Minibinder design against a PEGA domain protein

The target is a PEGA domain protein from Candidatus Brocadiales.

Target sequence: MGDFGSIIQDSSKIQEETITVEIISNPLGANIEVNNDYIGKTPCTVSLPANYKGEFTRDTIVQALPVIGGQYSQQKSFIGGYDHDYIVNDVIPKRIFFDMNLQPVQPDINVDIDE

Starting minibinder sequence: GPPKPQVVKKGGVEIMLMDNGEVRIFSPKKKTVRLKISIPPEFPEIRWEVLKAPRSVRYRIEGNSVILEFPVEKRLVIKIRYRR

Predicted structure:
């Protein structure tokens, strides 16, 4: 009787199931980073690790950095992973669009402290 | 470069809202914090989501605001997001 675990080496934990994401912007030419790794200028694509449901496997931030004055950095964040508390993984989109002219959203923060 | 946080210091508690969606809270002493983070009215279509919060954090969404209530001693991190 052979060792079935050794015979069939399940590499699903290291298999790179990936989904290709198209990244575009208005105007084109924005510099794209994924988790601070440079990808390229829009329009560009990136292959991202995916689980069998097409969801992010780790927390992912996609940033679009402007190359023209008067524009603003943009970003989209996605939750991913395994065995996290309150895990709700985002589905990996086929396309991400950045409008580089959107003004920053500056939230208002109000705090009450009980001692 | 690293993101520029919005920082609020009150009652010995430091609260940082990072542009990556993390709310980082530090308090050397145990405190109970109620935190309301609101989208400015110029952006009526934008809504908060809470992505990841420890079990000790109670939260709710009220219109353009997320309300977070939690005890903190030392450090706590809550992940929130809006989409536009």
């Amino acid at each position: 009787m052979g060792d079935f675990g050794s015979i069939i080496q399940d590499s699903s934990k290291i298999q790179e199931e990936t989904i290709t994401v198209e990244i575009i912007s208005n105007p084109l030419g924005a510099n794209i980073e994924v988790n601070n790794d440079y990808i390229g200028k829009t329009p560009c694509t990136v292959s991202l690790p995916a689980n069998y449901k097409g969801e992010f496997t780790r927390d992912t931030i996609v940033q679009a950095l402007p190359v023209i004055g008067g524009q603003y950095s943009q970003q989209k964040s996605f939750i991913g992973g395994y065995d996290h508390d309150y895990i709700v993984n985002d589905v990996i989109p086929k396309r991400i669009f950045f409008d580089m002219n959107l003004q920053p959203v500056q939230p208002d923060i109000n705090v009450d402290i009980d001692e | 470069g690293p993101p520029k946080p919005q920082v609020v210091k009150k009652g010995g508690v430091e609260i940082m809202l990072m542009d990556n969606g993390e709310v980082r809270i530090f308090s050397p002493k145990k405190k109970t914090v109620r935190l309301k983070i609101s989208i400015p009215p110029e952006f009526p279509e934008i809504r908060w989501e809470v992505l990841k919060a420890p079990r000790s954090v109670r939260y709710r969404i009220e219109g353009n605001s997320v309300i977070l209530e939690f005890p903190v001693e030392k450090r706590l991190v809550i992940k929130i997001r809006y989409r536009r």

All structures and outcomes described here are computed predictions, and none is an experimental measurement.

Trial 1. The mutation P5I, in a loop near the binder's N-terminus, is predicted to destabilize the complex severely. The variant cannot be placed reliably on the target. Binder P5 has no lasting contact to lose, so the contacts do not explain the result. The starting design remains the template, the best design so far, on which each trial is built.

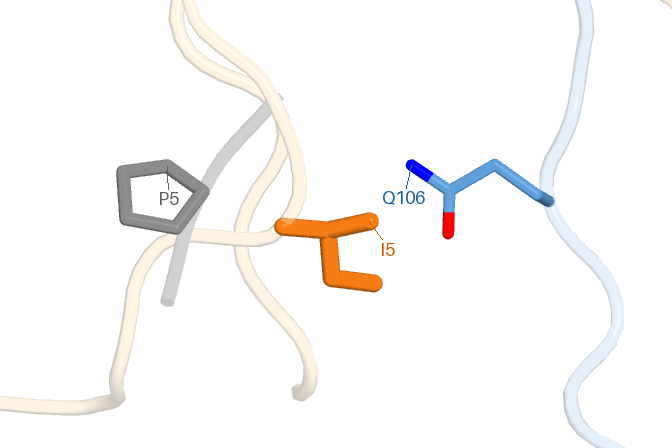
P5I near target Q106, overlaid on the template's pose, with the old side chain in gray, the new one in orange and the target in blue. The close-ups each come from a single predicted structure, whose polar contacts are dashed; the text follows the consensus of the predictions, so the two can differ.

Trial 2. Together, K10T, G11N, V13D and R83K give a poorer predicted binder. In strand 1, K10 hydrogen-bonds to the backbone of target V111 and lies against target V111 and I113, whereas T10 only grazes I113. In strand 2, D13 still meets target I113 but brings a negative charge close to target E115, a plausible cost. Loop residue 11 stays peripheral. In strand 8, K83 gives up the arginine's contact with target F78 and its salt bridge to target D90, and binder R81 also loses D90 as the pose shifts. The template is unchanged.

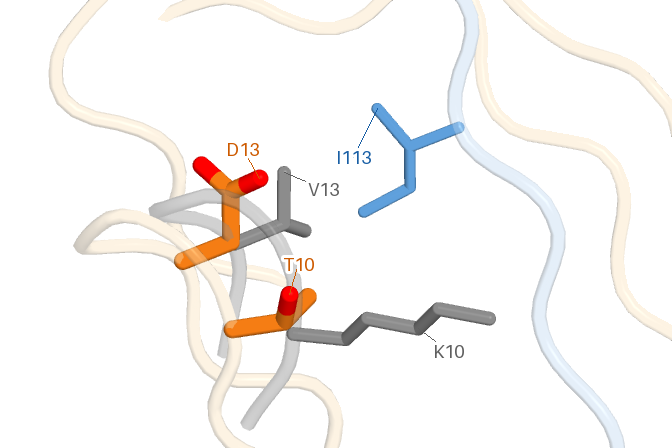
K10T and V13D beside target I113, with the old binder overlaid on the new pose.

Trial 3. V13P is predicted to be strongly deleterious. Binder V13 rests against target I113, and with proline there the model finds no convincing complex. Proline lacks a backbone NH and fits poorly within most strands, so it probably distorts strand 2. The template keeps valine.

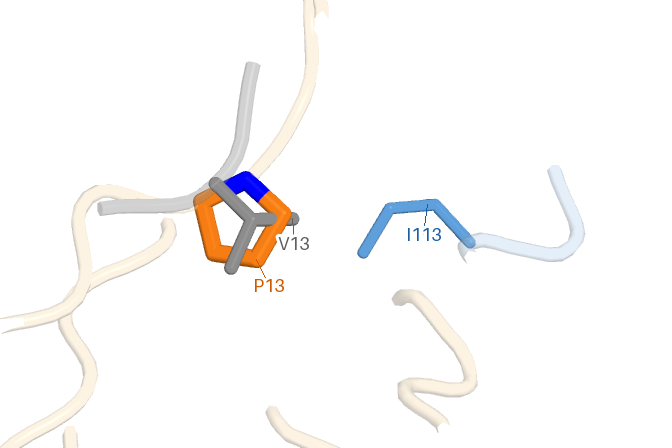
V13P beside target I113, overlaid on the template's pose.

Trial 4. K31G, in strand 4, is predicted to diminish binding sharply. Binder K31 leans on target I113 and E115 and forms a salt bridge with the latter, while the glycine variant has no dependable bound position. Removing the side chain probably uncovers I113 and loosens the start of a strand that pairs with the target's backbone. The mutation is dropped.

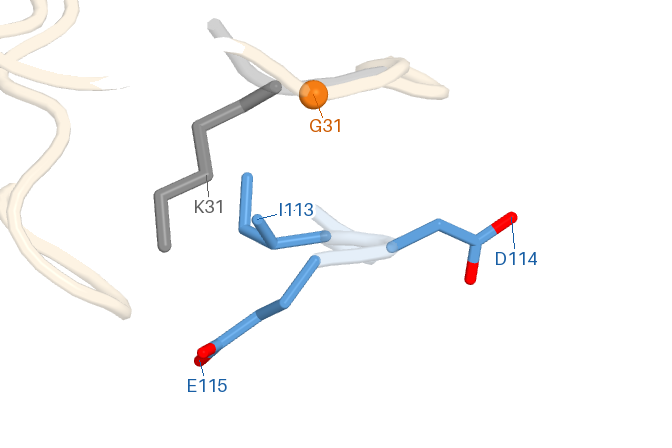
K31G with target I113, D114 and E115, overlaid on the template's pose.

Trial 5. The combination of I37R, F43I, R81W and R84E is a much poorer predicted binder. Its placement is too uncertain to give new contacts. In the template, loop residues F43 and R84 cover target V105, and R84 also reaches target L102 and the backbone of Q103. R81, in strand 8, binds target S77 and D90. I37, in strand 4, lies at the edge of target P107 to I109, a mostly nonpolar stretch that may not suit arginine. Any of these changes could be responsible, and none is kept.

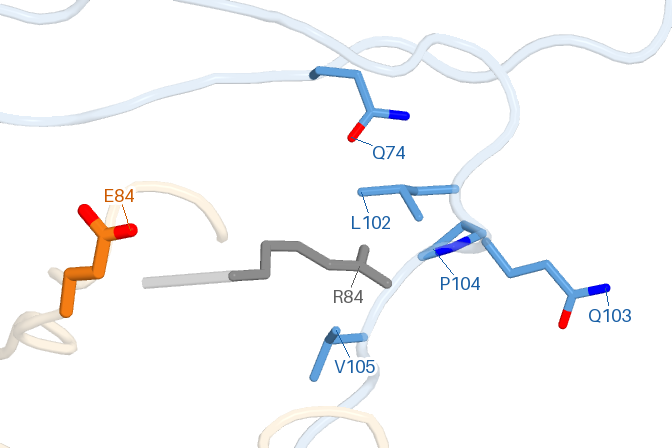
R84E among target Q74, L102, Q103, P104 and V105, overlaid on the template's pose.

Trial 6. K36R is predicted to be neutral. This strand 4 residue pairs with target N110 through backbone hydrogen bonding, which arginine supplies just as lysine does. Binder R83 loses touch with target F78 at no evident cost. The template retains lysine.

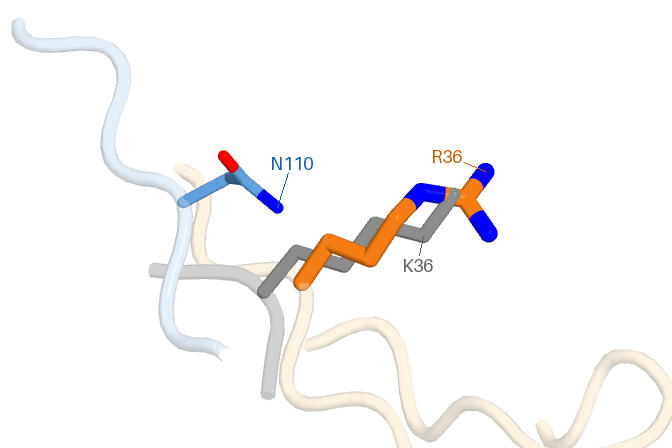
K36R opposite target N110.

Trial 7. K10R, K31H, I46L and Y82I are jointly predicted to stabilize the complex. Binder R10 keeps the hydrogen bond to the backbone of target V111 and the contact with I113. H31 still covers target I113 and exchanges the E115 salt bridge for a hydrogen bond to target D114. I82, in strand 8, meets target V105 as the tyrosine did, and loop residue 46 remains on the fringe of V105. The pose also shifts, bringing binder P3, P5 and M16 to target Q75, S77 and I79, respectively, while binder R81, R83 and R84 let go of target D90, F78 and V105. The gain cannot be assigned to any one mutation, and all four enter the template.

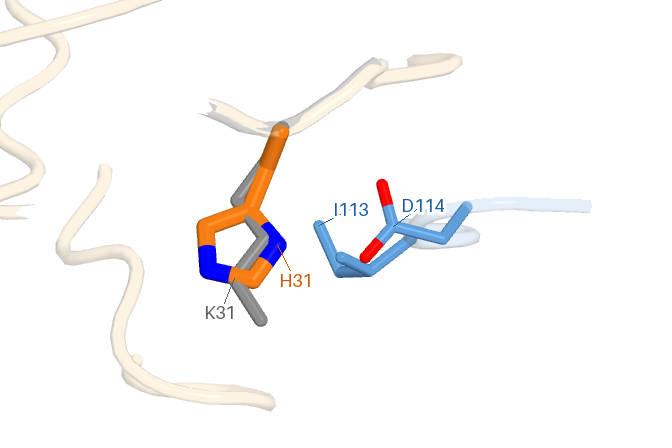
K31H with target I113 and D114, with the old binder overlaid on the new pose.

Trial 8. K74G is predicted to destabilize the complex substantially. In the template, this binder loop lysine lies against target Y86, an aromatic ring well suited to its long aliphatic stem. Glycine makes no lasting contact, and binder P28 and F26 also come away from target Y86 and I87. The lysine therefore seems to help hold a whole patch together, and it stays.

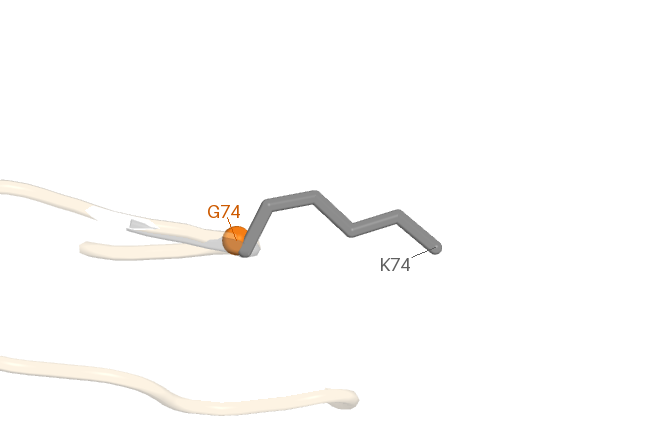
K74G, with the old binder overlaid on the new pose and no target residue close enough to draw.

Trial 9. With P2S, R10F, R24H and K36N, predicted binding falls steeply. Binder F10 touches target V111 and I113 but cannot make the arginine's hydrogen bond. In strand 3, the shorter, mostly uncharged H24 forfeits a salt bridge to target D90. S2 stays marginal in the N-terminal loop, and N36 preserves backbone pairing with target N110. Binder P5, M16 and P28 also lose their contacts, although L46 gains one with target V105. The missing polar bonds are plausible causes, but neither is tested alone. The template stands.

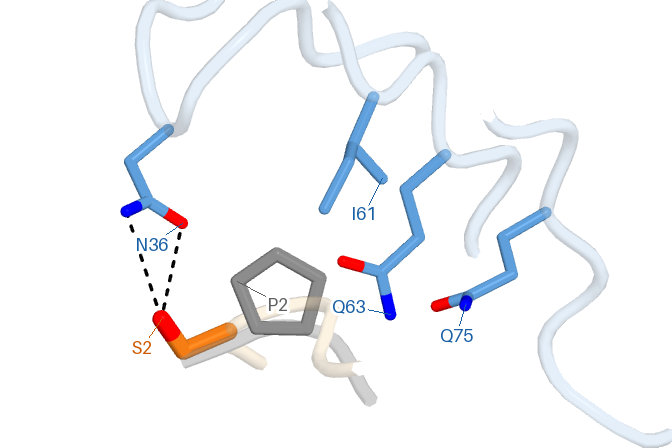
P2S near target N36, I61, Q63 and Q75.

Trial 10. D19E, P40E, R75K and R84A are predicted to be highly deleterious as a set. No credible bound arrangement emerges. In the template, loop residue D19 hydrogen-bonds to target Q75 and S77, a close fit that the longer glutamate may spoil. P40, also in a loop, sits against target V105 and Q106, where a charge may be unwelcome. R75, in strand 8, lies over target Y86 and V88, and R84 reaches target L102 and Q103, which alanine is probably too short to do. The effects cannot be separated, and the set is discarded.

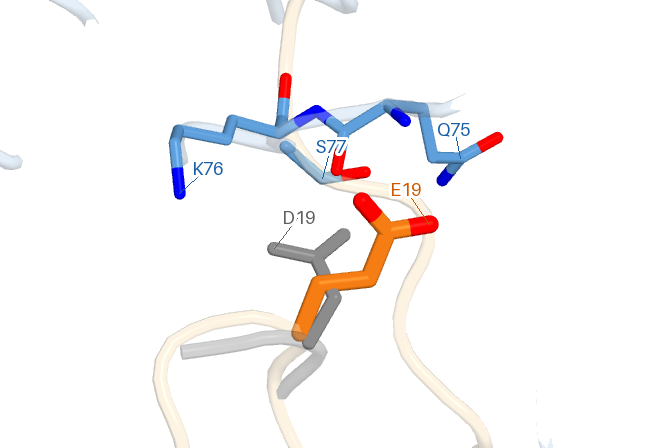
D19E beside target Q75, K76 and S77, overlaid on the template's pose.

Trial 11. P5I, made this time on the template from trial 7, is predicted to boost binding. Binder residue 5 now lies against target S77, and isoleucine keeps that contact. Nearby, binder P2 gains target Q74 and the K4 backbone hydrogen-bonds to target Q106. Binder R75 also bonds to the backbone of target D85, while V8 and L17 lose target I109. The contrast with trial 1 suggests that isoleucine helps only once the shifted pose has brought this loop onto the target. I5 joins the template.

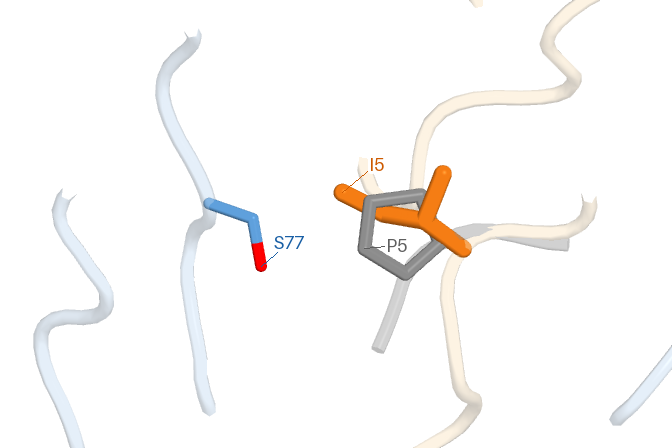
P5I against target S77.

Trial 12. N20D is predicted to be beneficial. Neither asparagine nor aspartate holds a persistent target contact from this binder loop, so the contacts offer no explanation. An effect on the loop that carries binder D19 is possible but speculative. D20 is carried forward.

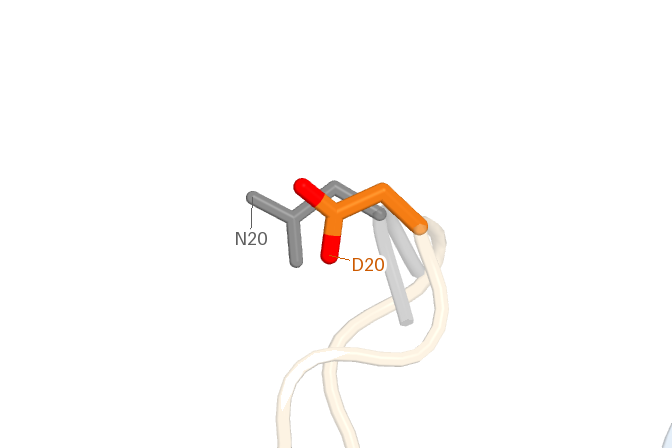
N20D, with no target residue close enough to draw.

Trial 13. S27L yields a far poorer predicted binder. The loop serine only brushes target Y86, yet the leucine variant cannot be docked with confidence. A bulky side chain may disturb the turn between binder F26 and P28, both of which touch Y86. The template keeps serine.

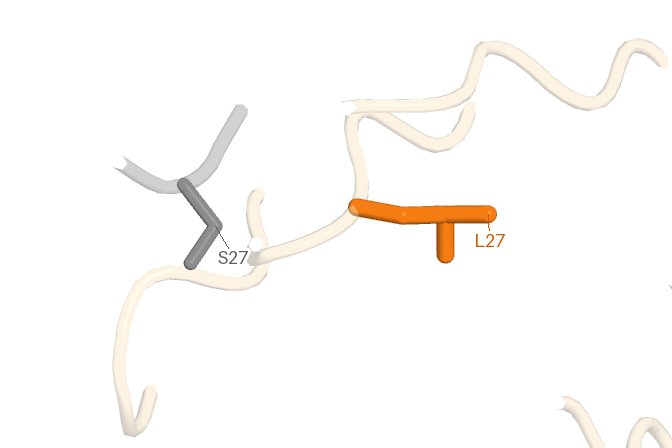
S27L, overlaid on the template's pose, with no target residue close enough to draw.

Trial 14. I15L, in strand 2, is predicted to diminish binding greatly. Binder I15 nestles against target V111, and the leucine variant has no well-defined bound pose. The two side chains are alike in size and hydrophobicity, so the position probably depends on isoleucine's beta-branched shape or its stronger preference for strands. The mutation is not adopted.

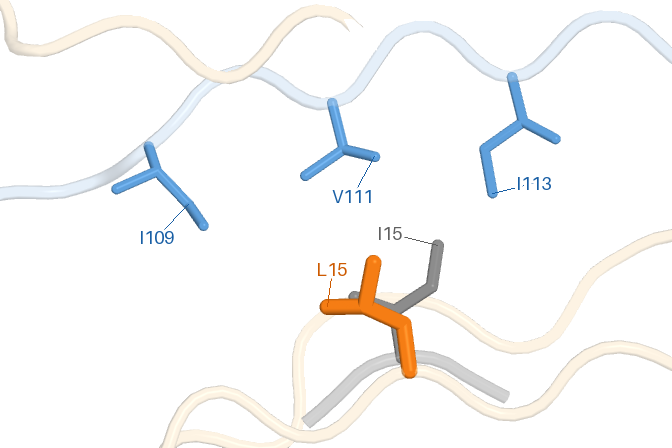
I15L facing target I109, V111 and I113.

Trial 15. F26W leaves predicted binding about the same. From strand 3, either ring lies against target Y86 and I87. The patch appears to have room for a larger aromatic group without rewarding it, and the template keeps phenylalanine.

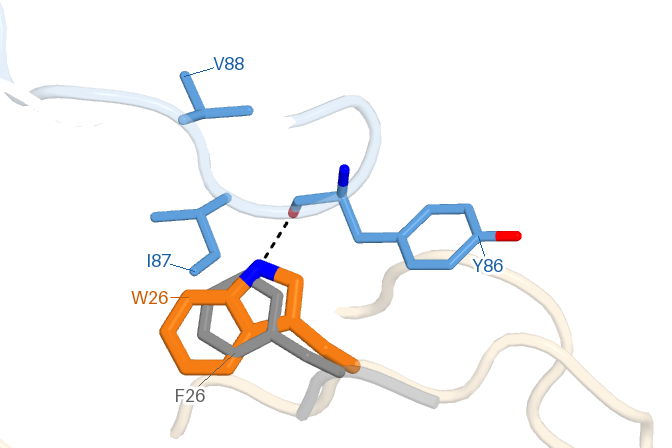
F26W with target Y86, I87 and V88.

Trial 16. I5T, R10F, P28M and H31R are together predicted to destabilize the complex. Binder T5 makes only glancing contact with target S77, and F10 again lacks the hydrogen bond to target V111. R31 still covers target I113 but loses D114, to which binder T32 also loses a backbone hydrogen bond. M28 meets target Y86 as proline did. R10F has now appeared in two unfavorable combinations, which casts suspicion on it without isolating it. None of these mutations is retained.

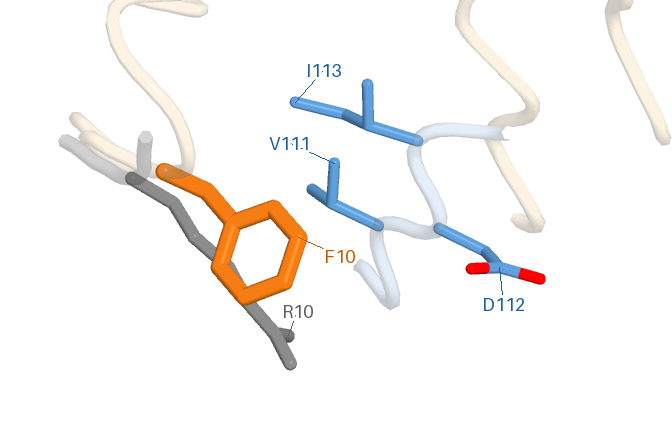
R10F beside target V111, D112 and I113.

Trial 17. L17A, F43I, R75V and I82V are predicted to be severely deleterious in combination. The model cannot settle on a complex. Each mutation shrinks an interface side chain: binder L17, in strand 2, meets target P107, F43 and I82 meet target V105, and R75 spans target Y86 and V88. Lost packing is a likely cause, though the share of each mutation is unknown, including that of F43I, which also featured in trial 5. The template is unchanged.

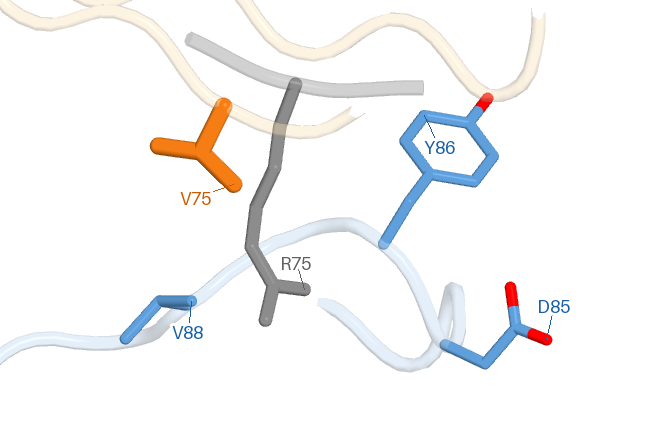
R75V near target D85, Y86 and V88, overlaid on the template's pose.

Trial 18. S38V is predicted to be neutral. Serine and valine both pair with target D108 through the backbone of binder strand 4, so, as at position 36, the side chain seems to matter little. The template keeps serine.

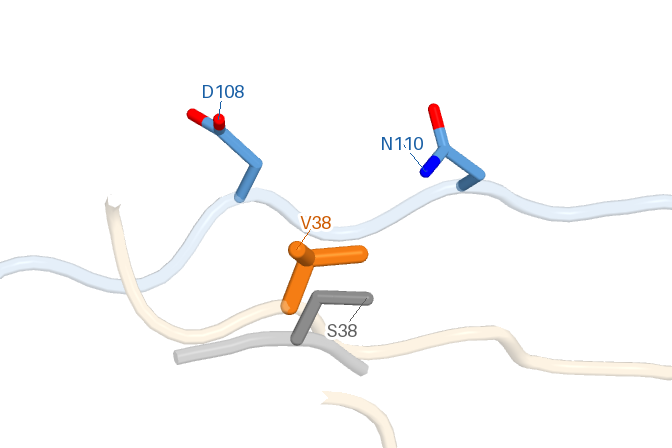
S38V near target D108 and N110.

The best design overall is the template from trial 12, which carries P5I, K10R, N20D, K31H, I46L and Y82I. It is a far better predicted binder than the starting design, and its interface is modelled with confidence.

Final sequence: GPPKIQVVKRGGVEIMLMDDGEVRIFSPKKHTVRLKISIPPEFPELRWEVLKAPRSVRYRIEGNSVILEFPVEKRLVIKIRIRR

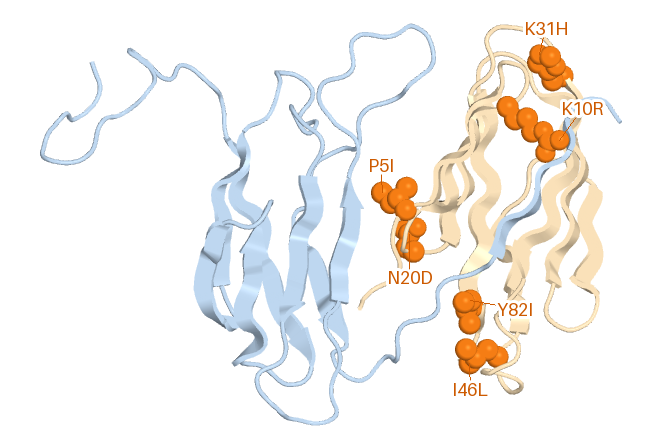
The final complex, with the target in pale blue, the binder in pale orange and side chains that differ from the start as orange spheres.

The predictions favor a binder that pairs a strand with the target's C-terminal strand. Binder T32, R34, K36 and S38 bond backbone to backbone with target D114, D112, N110 and D108, and the side chains at binder 36 and 38 have some latitude. Target I109, V111 and I113 are covered by largely nonpolar binder residues, including V8, V13, I15, V33, L35 and I37, with isoleucine strongly preferred to leucine at 15. The best design borders these with polar links from binder R10, H31 and R34 to the target V111 backbone, D114 and D112, respectively.

Beyond that strand, the modelled interface places hydrophobic binder side chains on target V105 (P40, F43 and I82), P107 (L17 and W48) and I79 (M16 and M18). Target Y86 to V88 takes an aromatic ring at binder 26 and the long side chains of binder K74 and R75. Binder D19 hydrogen-bonds to target Q75 and S77, and binder R24 balances the charge of target D90. In this pose, isoleucine is favored at binder 5, and so is aspartate at 20, despite its lack of direct contact.

The predictions weigh most clearly against proline at binder 13, glycine at 31 or 74, and leucine at 15 or 27. Combined mutations suggest, less firmly, avoiding negative charge near target E115, phenylalanine at binder 10, and smaller side chains over target V105, P107 and Y86. These preferences can depend on the rest of the binder, as the opposite outcomes of P5I show.